The target was a DUF3846 domain-containing protein from Amycolatopsis, possibly a single domain of it.

Target sequence: MTDLQALVVTPDGEIEEKYLPASTMDFLDALHATINCDTAEAVRLGPDGRRATMWVDVDARLPMANDYATALVFAFNGDVHQRYYGTAVFLGAPDRAGDDTSLPDEAAIFLRHVMFRIKRGNLSVRNFREGDF

Starting minibinder sequence: SKFPIEGLNEEVVKEIAKRFDLGVEIEQEGDLVYIDLFDPKDPEKTWIVSFAYRASDEEKRILFILGNKDGEMFELNSKDEVIEFLENR

In silico complex, binder last:
């Protein structure tokens, strides 16, 4: 398959399934358009950074803090040391060749479960603002 | 985690909830159904354990379990881990 399956999490907590081109040039263009950024950074998630990868705007632009993405980093990693901003795109970990991969089903289900808990429980987005770290 | 967890479905979760005097709330979002356990005496009804199964699974077999301890989430992987988590809260 030439497309990569991603989950997109917006600052208002919307989750969207998206398919991104696997070719490097087309991938970066689609990723930047999805985030609406000039440059994205990769945040490695899970044990040894191998469960998933989150892509976000490296410039951390305001006003759109994404406390859902911040909470997801905490859920995947057990800690978090910064606040993330803008739309976040979740993909799999890179393969051995360093190529991007689709988000595995297990990580997608974990992500969706965590999002459901945030929206309904004490993992509210307010708990991950500056005073909670 | 894409495989059902041995010995856990919605009916068994409800039996566990009854054993521990916990409230149960069930809600579907998309193709997943979530079962939350909470202390009914807690006015905030903060979830303690949350289970997920696929809505299409007629046997309602549990795929994922999250435990909540003071806002920190733990993946639980068996019925015994759920019981231990509930006993130690």
């Amino acid at each position: 398959m030439t497309d990569l399956q991603a989950l997109v999490v917006t600052p208002d907590g919307e989750i969207e399934e998206k398919y991104l081109p696997a070719s490097t040039m087309d991938f970066l263009d689609a990723l930047h358009a999805t985030i609406n950024c000039d440059t994205a950074e990769a945040v490695r998630l899970g044990p040894d950074g191998r469960r998933a990868t989150m892509w976000v705007d490296v410039d951390a632009r305001l006003p759109m803090a994404n406390d859902y993405a911040t909470a997801l980093v905490f859920a995947f990693n057990g800690d978090v040391h910064q606040r993330y901003y803008g739309t976040a795109v979740f993909l799999g970990a890179p393969d051995r060749a360093g190529d991007d991969t689709s988000l595995p089903d297990e990580a997608a289900i974990f992500l969706r479960h965590v999002m459901f808990r945030i929206k309904r429980g004490n993992l509210s987005v307010r708990n991950f603002r500056e005073g909670d770290f | 985690s894409k495989f059902p967890i041995e010995g856990l479905n919605e009916e068994v979760v409800k039996e566990i909830a009854k054993r521990f005097d916990l409230g149960v709330e069930i809600e579907q979002e998309g193709d997943l159904v979530y079962i939350d356990l909470f202390d009914p005496k807690d006015p905030e009804k903060t979830w303690i354990v949350s289970f997920a199964y696929r809505a299409s699974d007629e046997e309602k077999r549990i795929l994922f379990i999250l435990g909540n301890k003071d806002g920190e989430m733990f993946e639980l992987n068996s019925k015994d881990e759920v019981i231990e988590f509930l006993e130690n809260r």

Everything said here about structure and binding comes from computational prediction rather than measurement.

With p.Ser1Tyr/Asn68Lys in place, the binder was predicted to underperform the reference, initially the starting design. The changes added an aromatic ring at the N-terminus and a positive charge in strand 4. Neither design could be placed reliably on the target, so contacts offered no explanation.

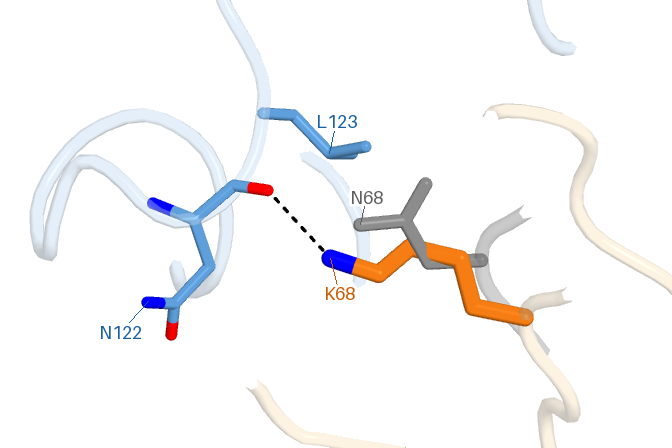
Binder change p.Asn68Lys with target Asn122 and Leu123, showing the old side chain in gray, the new one in orange and target residues in blue. Throughout, dashed lines are the polar contacts of just the one model drawn; some don't hold up in repeat predictions, and the text doesn't count them.

The p.Leu32Met/Trp47His/Ser50Tyr variant was expected to bind more weakly than the reference. It put a flexible side chain in strand 2, a smaller ring in a loop and a bulky one in strand 3. The binding mode remained uncertain, and the changes were dropped.

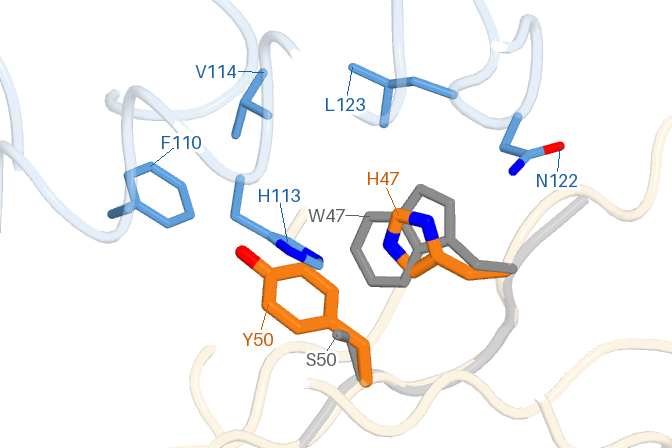
Binder changes p.Trp47His/Ser50Tyr with target Phe110, His113, Val114, Asn122 and Leu123, the old binder superposed on the new pose.

The prediction marked p.Glu27Asp/Glu75Tyr as probably a worse binder. One acid was shortened in strand 1 and another became aromatic in strand 5, but no dependable pose emerged to account for the decline.

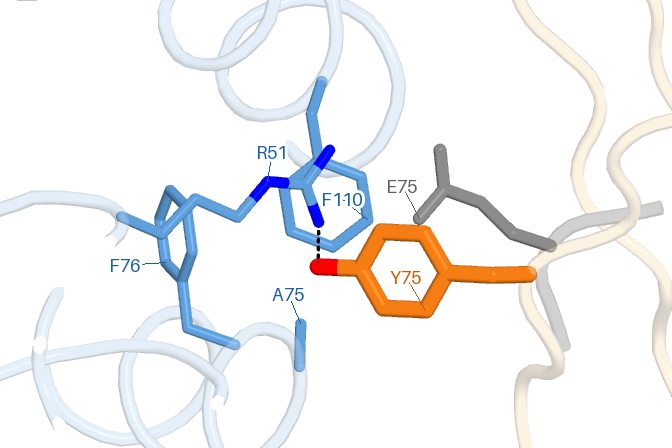
Binder change p.Glu75Tyr with target Arg51, Ala75, Phe76 and Phe110.

In the p.Tyr34Ile/Ala52Gln variant, modelled recognition of the target was about equal to that of the reference. Removing a ring from strand 2 and adding an amide to strand 3 left the interface undefined, and the starting design was kept.

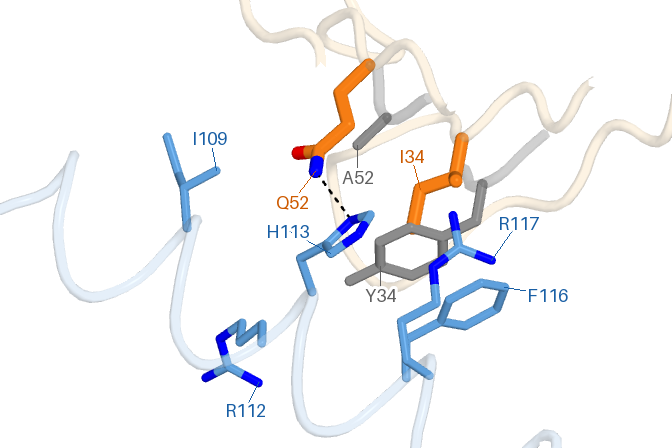
Binder changes p.Tyr34Ile/Ala52Gln with target Ile109, Arg112, His113, Phe116 and Arg117.

With p.Gly23Ala/Asn68Met, the binder's predicted hold on the target loosened. Both changes added nonpolar bulk, in strands 1 and 4 respectively. The placement was again too uncertain to interpret.

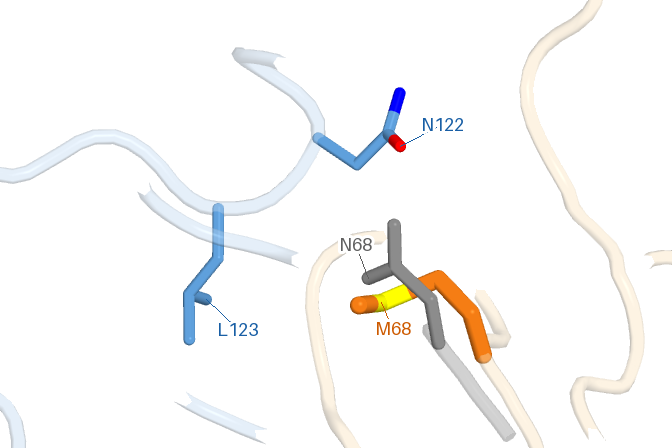
Binder change p.Asn68Met with target Asn122 and Leu123.

Carrying p.Phe51Val/Arg54Glu/Leu66Lys, the binder appeared in the model to underperform the reference. Strand 3 lost a ring and had a charge reversed, while a hydrophobic residue in strand 4 became basic. No trustworthy contacts were available, and the starting design remained the reference.

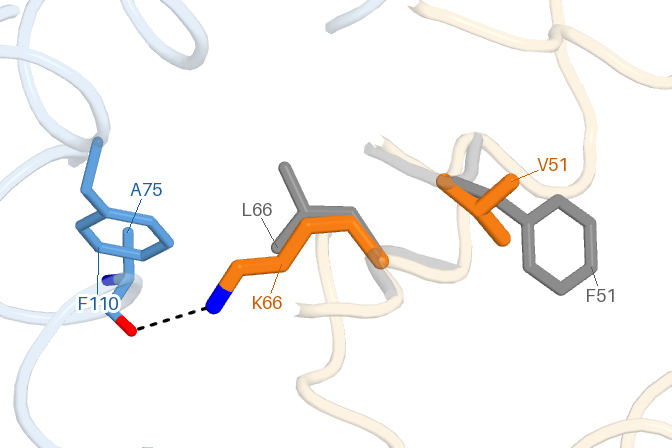
Binder changes p.Phe51Val/Leu66Lys with target Ala75 and Phe110, the old binder superposed on the new pose.

The p.Glu27Trp/Ala52Val variant was expected to bind far more strongly than the reference. A well-defined interface appeared, with binder Trp27 in strand 1 resting against target Phe116 and Arg120, and binder Val52 in strand 3 against target Ile109 and His113. These target residues line one face of a helix. Valine favors strands and may have supplied a compact nonpolar surface for that face, although the two changes could not be separated here. This variant became the reference.

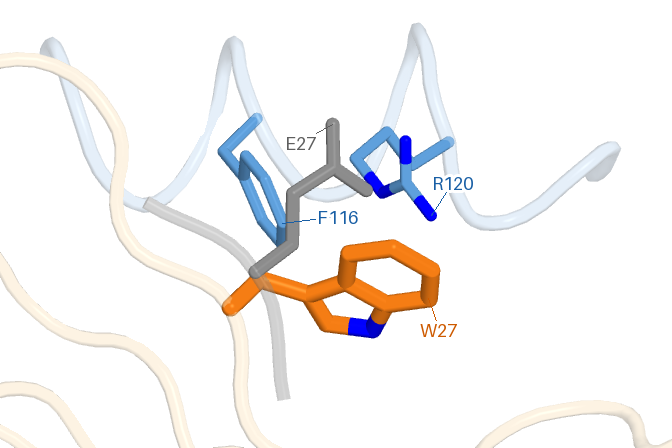
Binder change p.Glu27Trp with target Phe116 and Arg120.

The prediction classed p.Tyr34Thr/Leu66Asn as probably a worse binder. In strand 2, Tyr34 had covered target His113 and Phe116, whereas threonine reached only Phe116. In strand 4, Leu66 had lain against target His113 and Val114; asparagine hydrogen-bonded to His113 but lost Val114. Binder Asp31 also lost its salt bridge to target Arg112. The new polar contact apparently did not repay these losses.

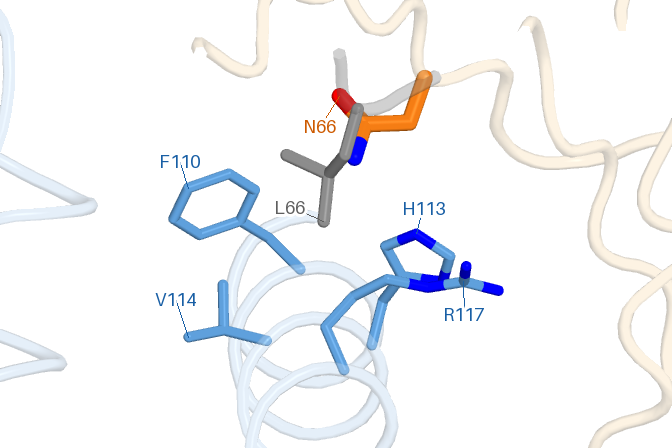
Binder change p.Leu66Asn with target Phe110, His113, Val114 and Arg117.

In the p.Gly30Glu/Phe64Glu variant, predicted recognition was improved over the reference. Loop residue Gly30 had made no stable contact, but glutamate formed a salt bridge with target Arg112, plausibly a source of the gain. In strand 4, Phe64 had touched target Glu106, Ile109 and Phe110; Glu64 kept the last two and met His113 instead of Glu106. A ring was evidently unnecessary there. Both changes were carried forward.

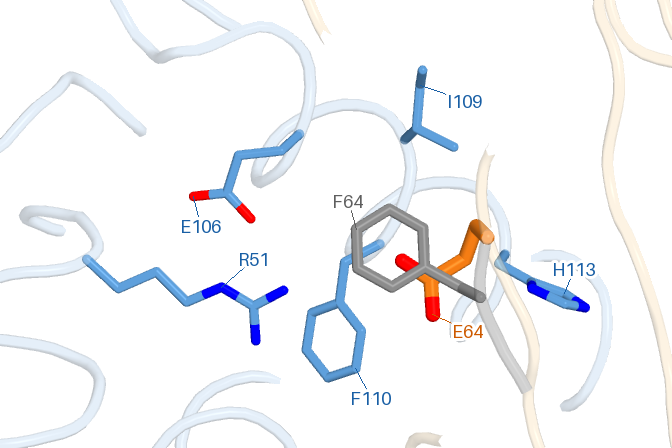
Binder change p.Phe64Glu with target Arg51, Glu106, Ile109, Phe110 and His113.

With p.Trp27Glu/Pro43Glu/Arg54Lys, the computed hold on the target was essentially unchanged. Glu27 still lay against target Phe116 and replaced packing on Arg120 with a salt bridge. Loop position 43 stayed out of contact. In strand 3, Arg54 had sat near the like-charged target Arg112, while lysine only grazed Ile109. Tolerance of the original Glu27 suggested that Val52 had mattered more in establishing the interface. The reference was kept.

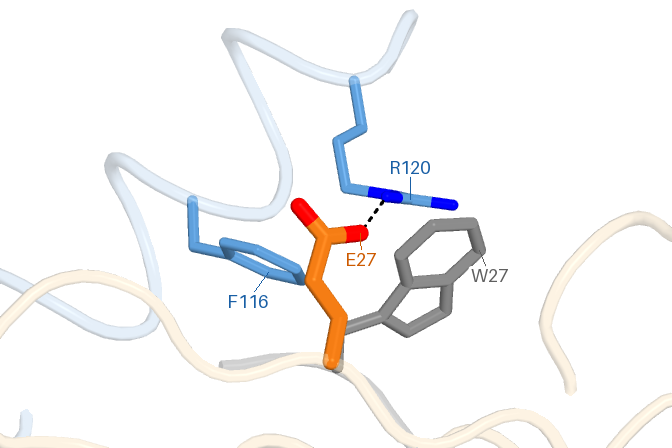
Binder change p.Trp27Glu with target Phe116 and Arg120.

With p.Glu29Thr/Glu75Leu in place, the binder was predicted to fall far short of the reference. Glu29 in strand 1 had leaned on target Phe116, and Glu75 had paired with target Arg51 while packing against Phe110. Neither replacement kept a stable contact, and binder Glu30 and Asp31 both lost their salt bridges to target Arg112. Losing charge pairs at separate sites probably explained the drop.

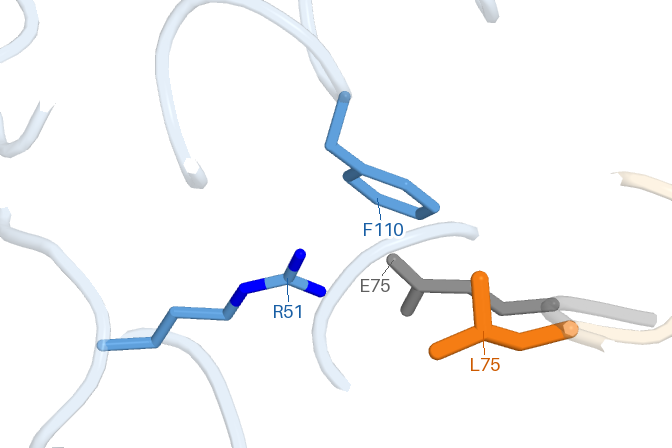
Binder change p.Glu75Leu with target Arg51 and Phe110.

The p.Ser1Pro/Asp31Ser/Phe51Leu variant was expected to bind on par with the reference, and was not adopted. Unlike Ser1, proline brushed target Asp105, and binder Leu51 only skimmed target His113, as phenylalanine had. Ser31 gave up the salt bridge to target Arg112. The neighboring binder Glu30 may have sufficed, or new hydrogen bonds from binder Lys2 and Glu64 may have compensated.

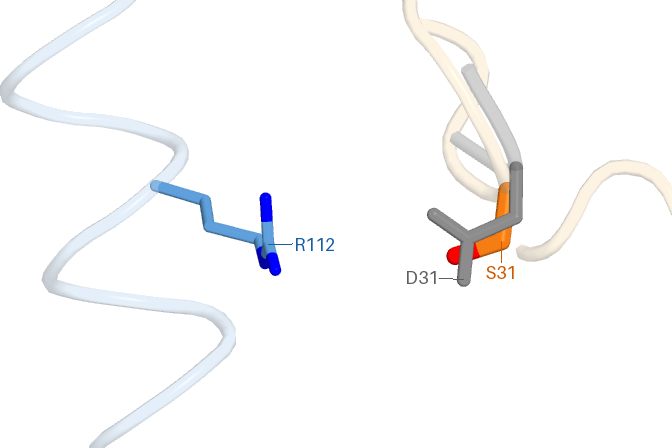
Binder change p.Asp31Ser with target Arg112.

The prediction marked p.Phe51Arg/Glu64Met as probably a far worse binder. The defined binding mode disappeared, including the packing of Glu64 against target Ile109, Phe110 and His113. Binder Phe51 had made only marginal contact, so arginine might have disturbed the binder's own fold or been repelled by the arginine-rich helix. The role of Met64 could not be separated.

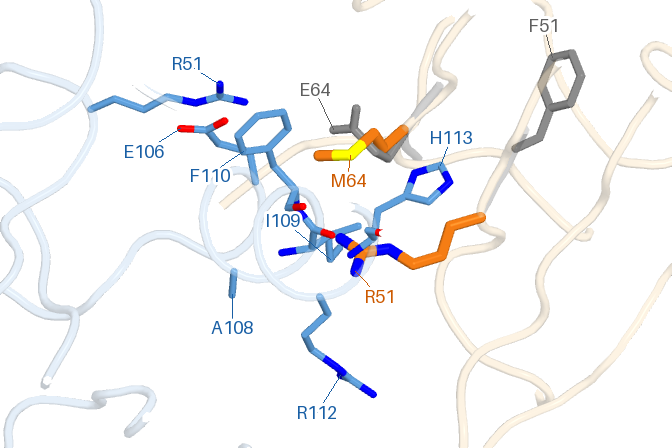
Binder changes p.Phe51Arg/Glu64Met with target Arg51, Glu106, Ile109, Phe110, Arg112 and His113, the variant superposed on the earlier design's pose.

In the p.Phe51Leu/Glu64Ser/Asp70Asn variant, modelled recognition was better than in the reference. Ser64 gave up target Ile109 and Phe110 but hydrogen-bonded to His113 while remaining packed against it. Binder position 51 stayed marginal, and loop position 70 stayed out of contact. Elsewhere, binder Phe3 gained target Glu106 and Ile109, and binder Trp47 gained Leu123, though some other packing was lost. The small serine may have let the binder settle differently, but its effect was not isolated. This variant became the reference.

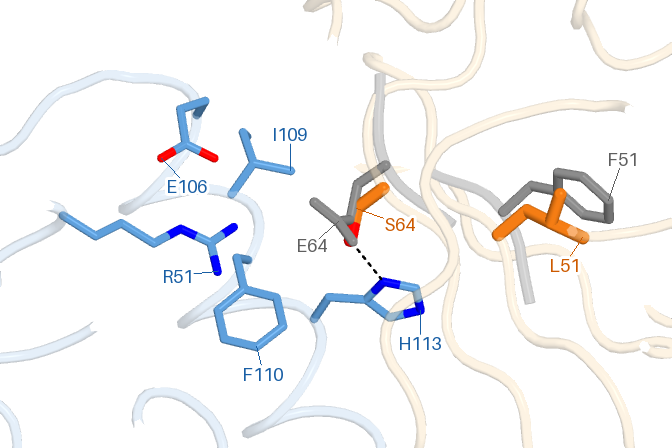
Binder changes p.Phe51Leu/Glu64Ser with target Arg51, Glu106, Ile109, Phe110 and His113.

With p.Leu32Tyr/Met73Phe/Glu75Phe, the predicted hold on the target loosened sharply. Leu32 had fitted against target Ile109 and Arg112, which tyrosine scarcely reached. In strand 5, Phe73 kept methionine's contacts with target Ala75 and Leu123 but lost Val114. Phe75 touched target Arg51 and Phe110 but could not form the salt bridge, and binder Glu30 and Asp31 lost theirs to target Arg112. The rigid rings seemed to fit poorly, and the changes were dropped.

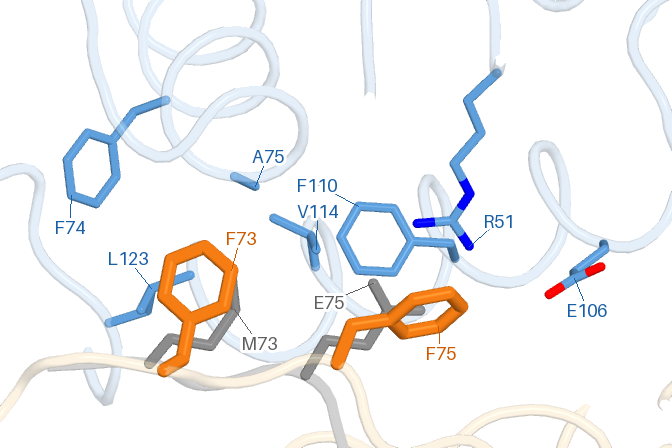
Binder changes p.Met73Phe/Glu75Phe with target Arg51, Phe74, Ala75, Glu106, Phe110, Val114 and Leu123.

Carrying p.Asp21Asn/Trp27Glu/Leu51Phe, the binder appeared in the model to match the reference, which was kept. Trp27 had packed against target Arg120; glutamate again formed a salt bridge with it and touched Phe116. Loop position 21 made no stable contact, and either residue at binder position 51 merely grazed target His113. Positions 27 and 51 thus seemed to accept both alternatives.

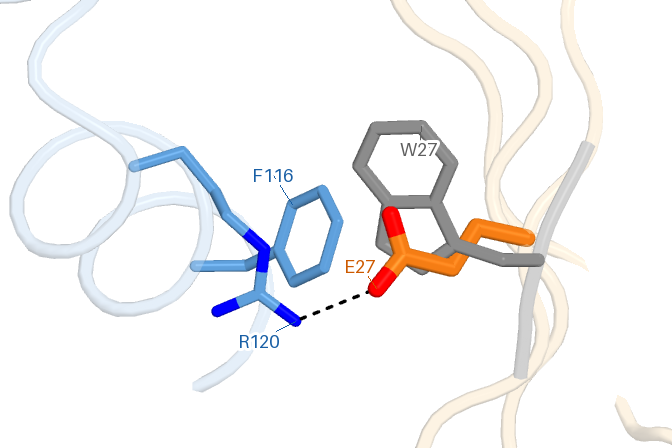
Binder change p.Trp27Glu with target Phe116 and Arg120.

The p.Arg54Pro/Glu75Arg variant was expected to bind far more weakly than the reference. Pro54 lost the salt bridge that arginine now made with target Asp105, and proline can also disrupt a strand. Arg75 kept target Phe110 and paired with Glu106, a like-charged neighbor of the former glutamate, but now faced the positive Arg51. The new pairing apparently could not offset that repulsion and the change at position 54.

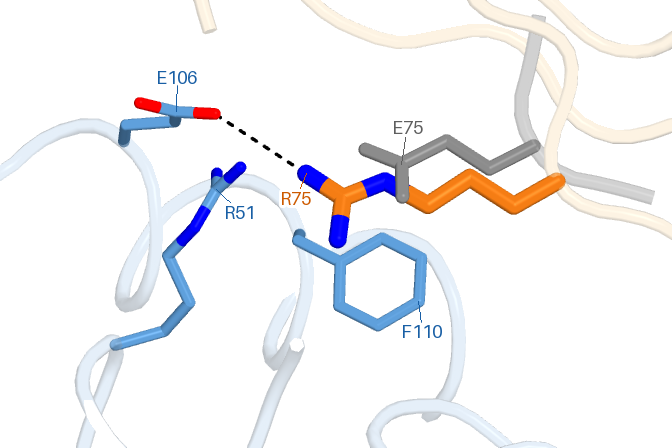
Binder change p.Glu75Arg with target Arg51, Glu106 and Phe110.

The best design overall differed from the start by p.Glu27Trp/Gly30Glu/Phe51Leu/Ala52Val/Phe64Ser/Asp70Asn. It had a confidently modelled interface and was predicted to bind far better than the starting design.

Final sequence: SKFPIEGLNEEVVKEIAKRFDLGVEIWQEEDLVYIDLFDPKDPEKTWIVSLVYRASDEEKRILSILGNKNGEMFELNSKDEVIEFLENR

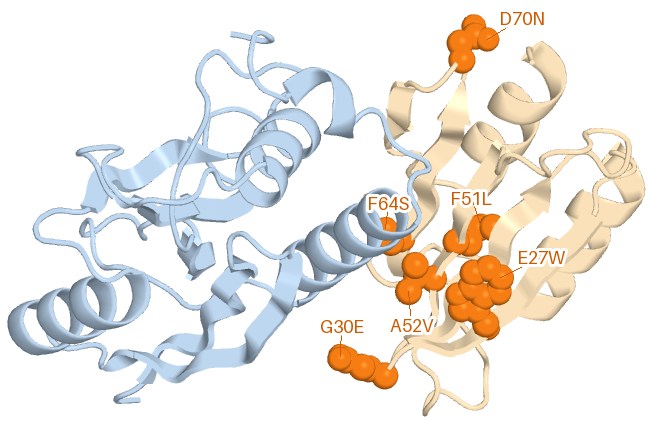
The final complex, with the target in pale blue, the binder in pale orange and side chains that differ from the start as orange spheres.

The predictions favored a sheet laid along the target helix from Asp105 to Arg120, with nonpolar side chains at its center. Binder Leu32 and Leu63 met target Ile109, while binder Tyr34, Val52 and Leu66 surrounded target His113, which also hydrogen-bonded to the small Ser50 and Ser64. Binder Met73 and Trp47 extended the packing to target Leu123, and binder Phe3 covered the helix's other end.

Around this center, the models favored acids facing the target's arginines: Glu75 for Arg51, Glu30 and the more dispensable Asp31 for Arg112, and Asp36 for Arg117. Binder Arg54 complemented target Asp105, and binder position 27 accepted tryptophan or glutamate against target Arg120.

Since changes always came in groups, individual penalties remained inferences. The predictions most consistently disfavored replacing binder Glu75. They also argued against polar residues at binder position 66, larger rings at 32 and 73, arginine at 51, proline at 54, and losing both salt bridges to target Arg112.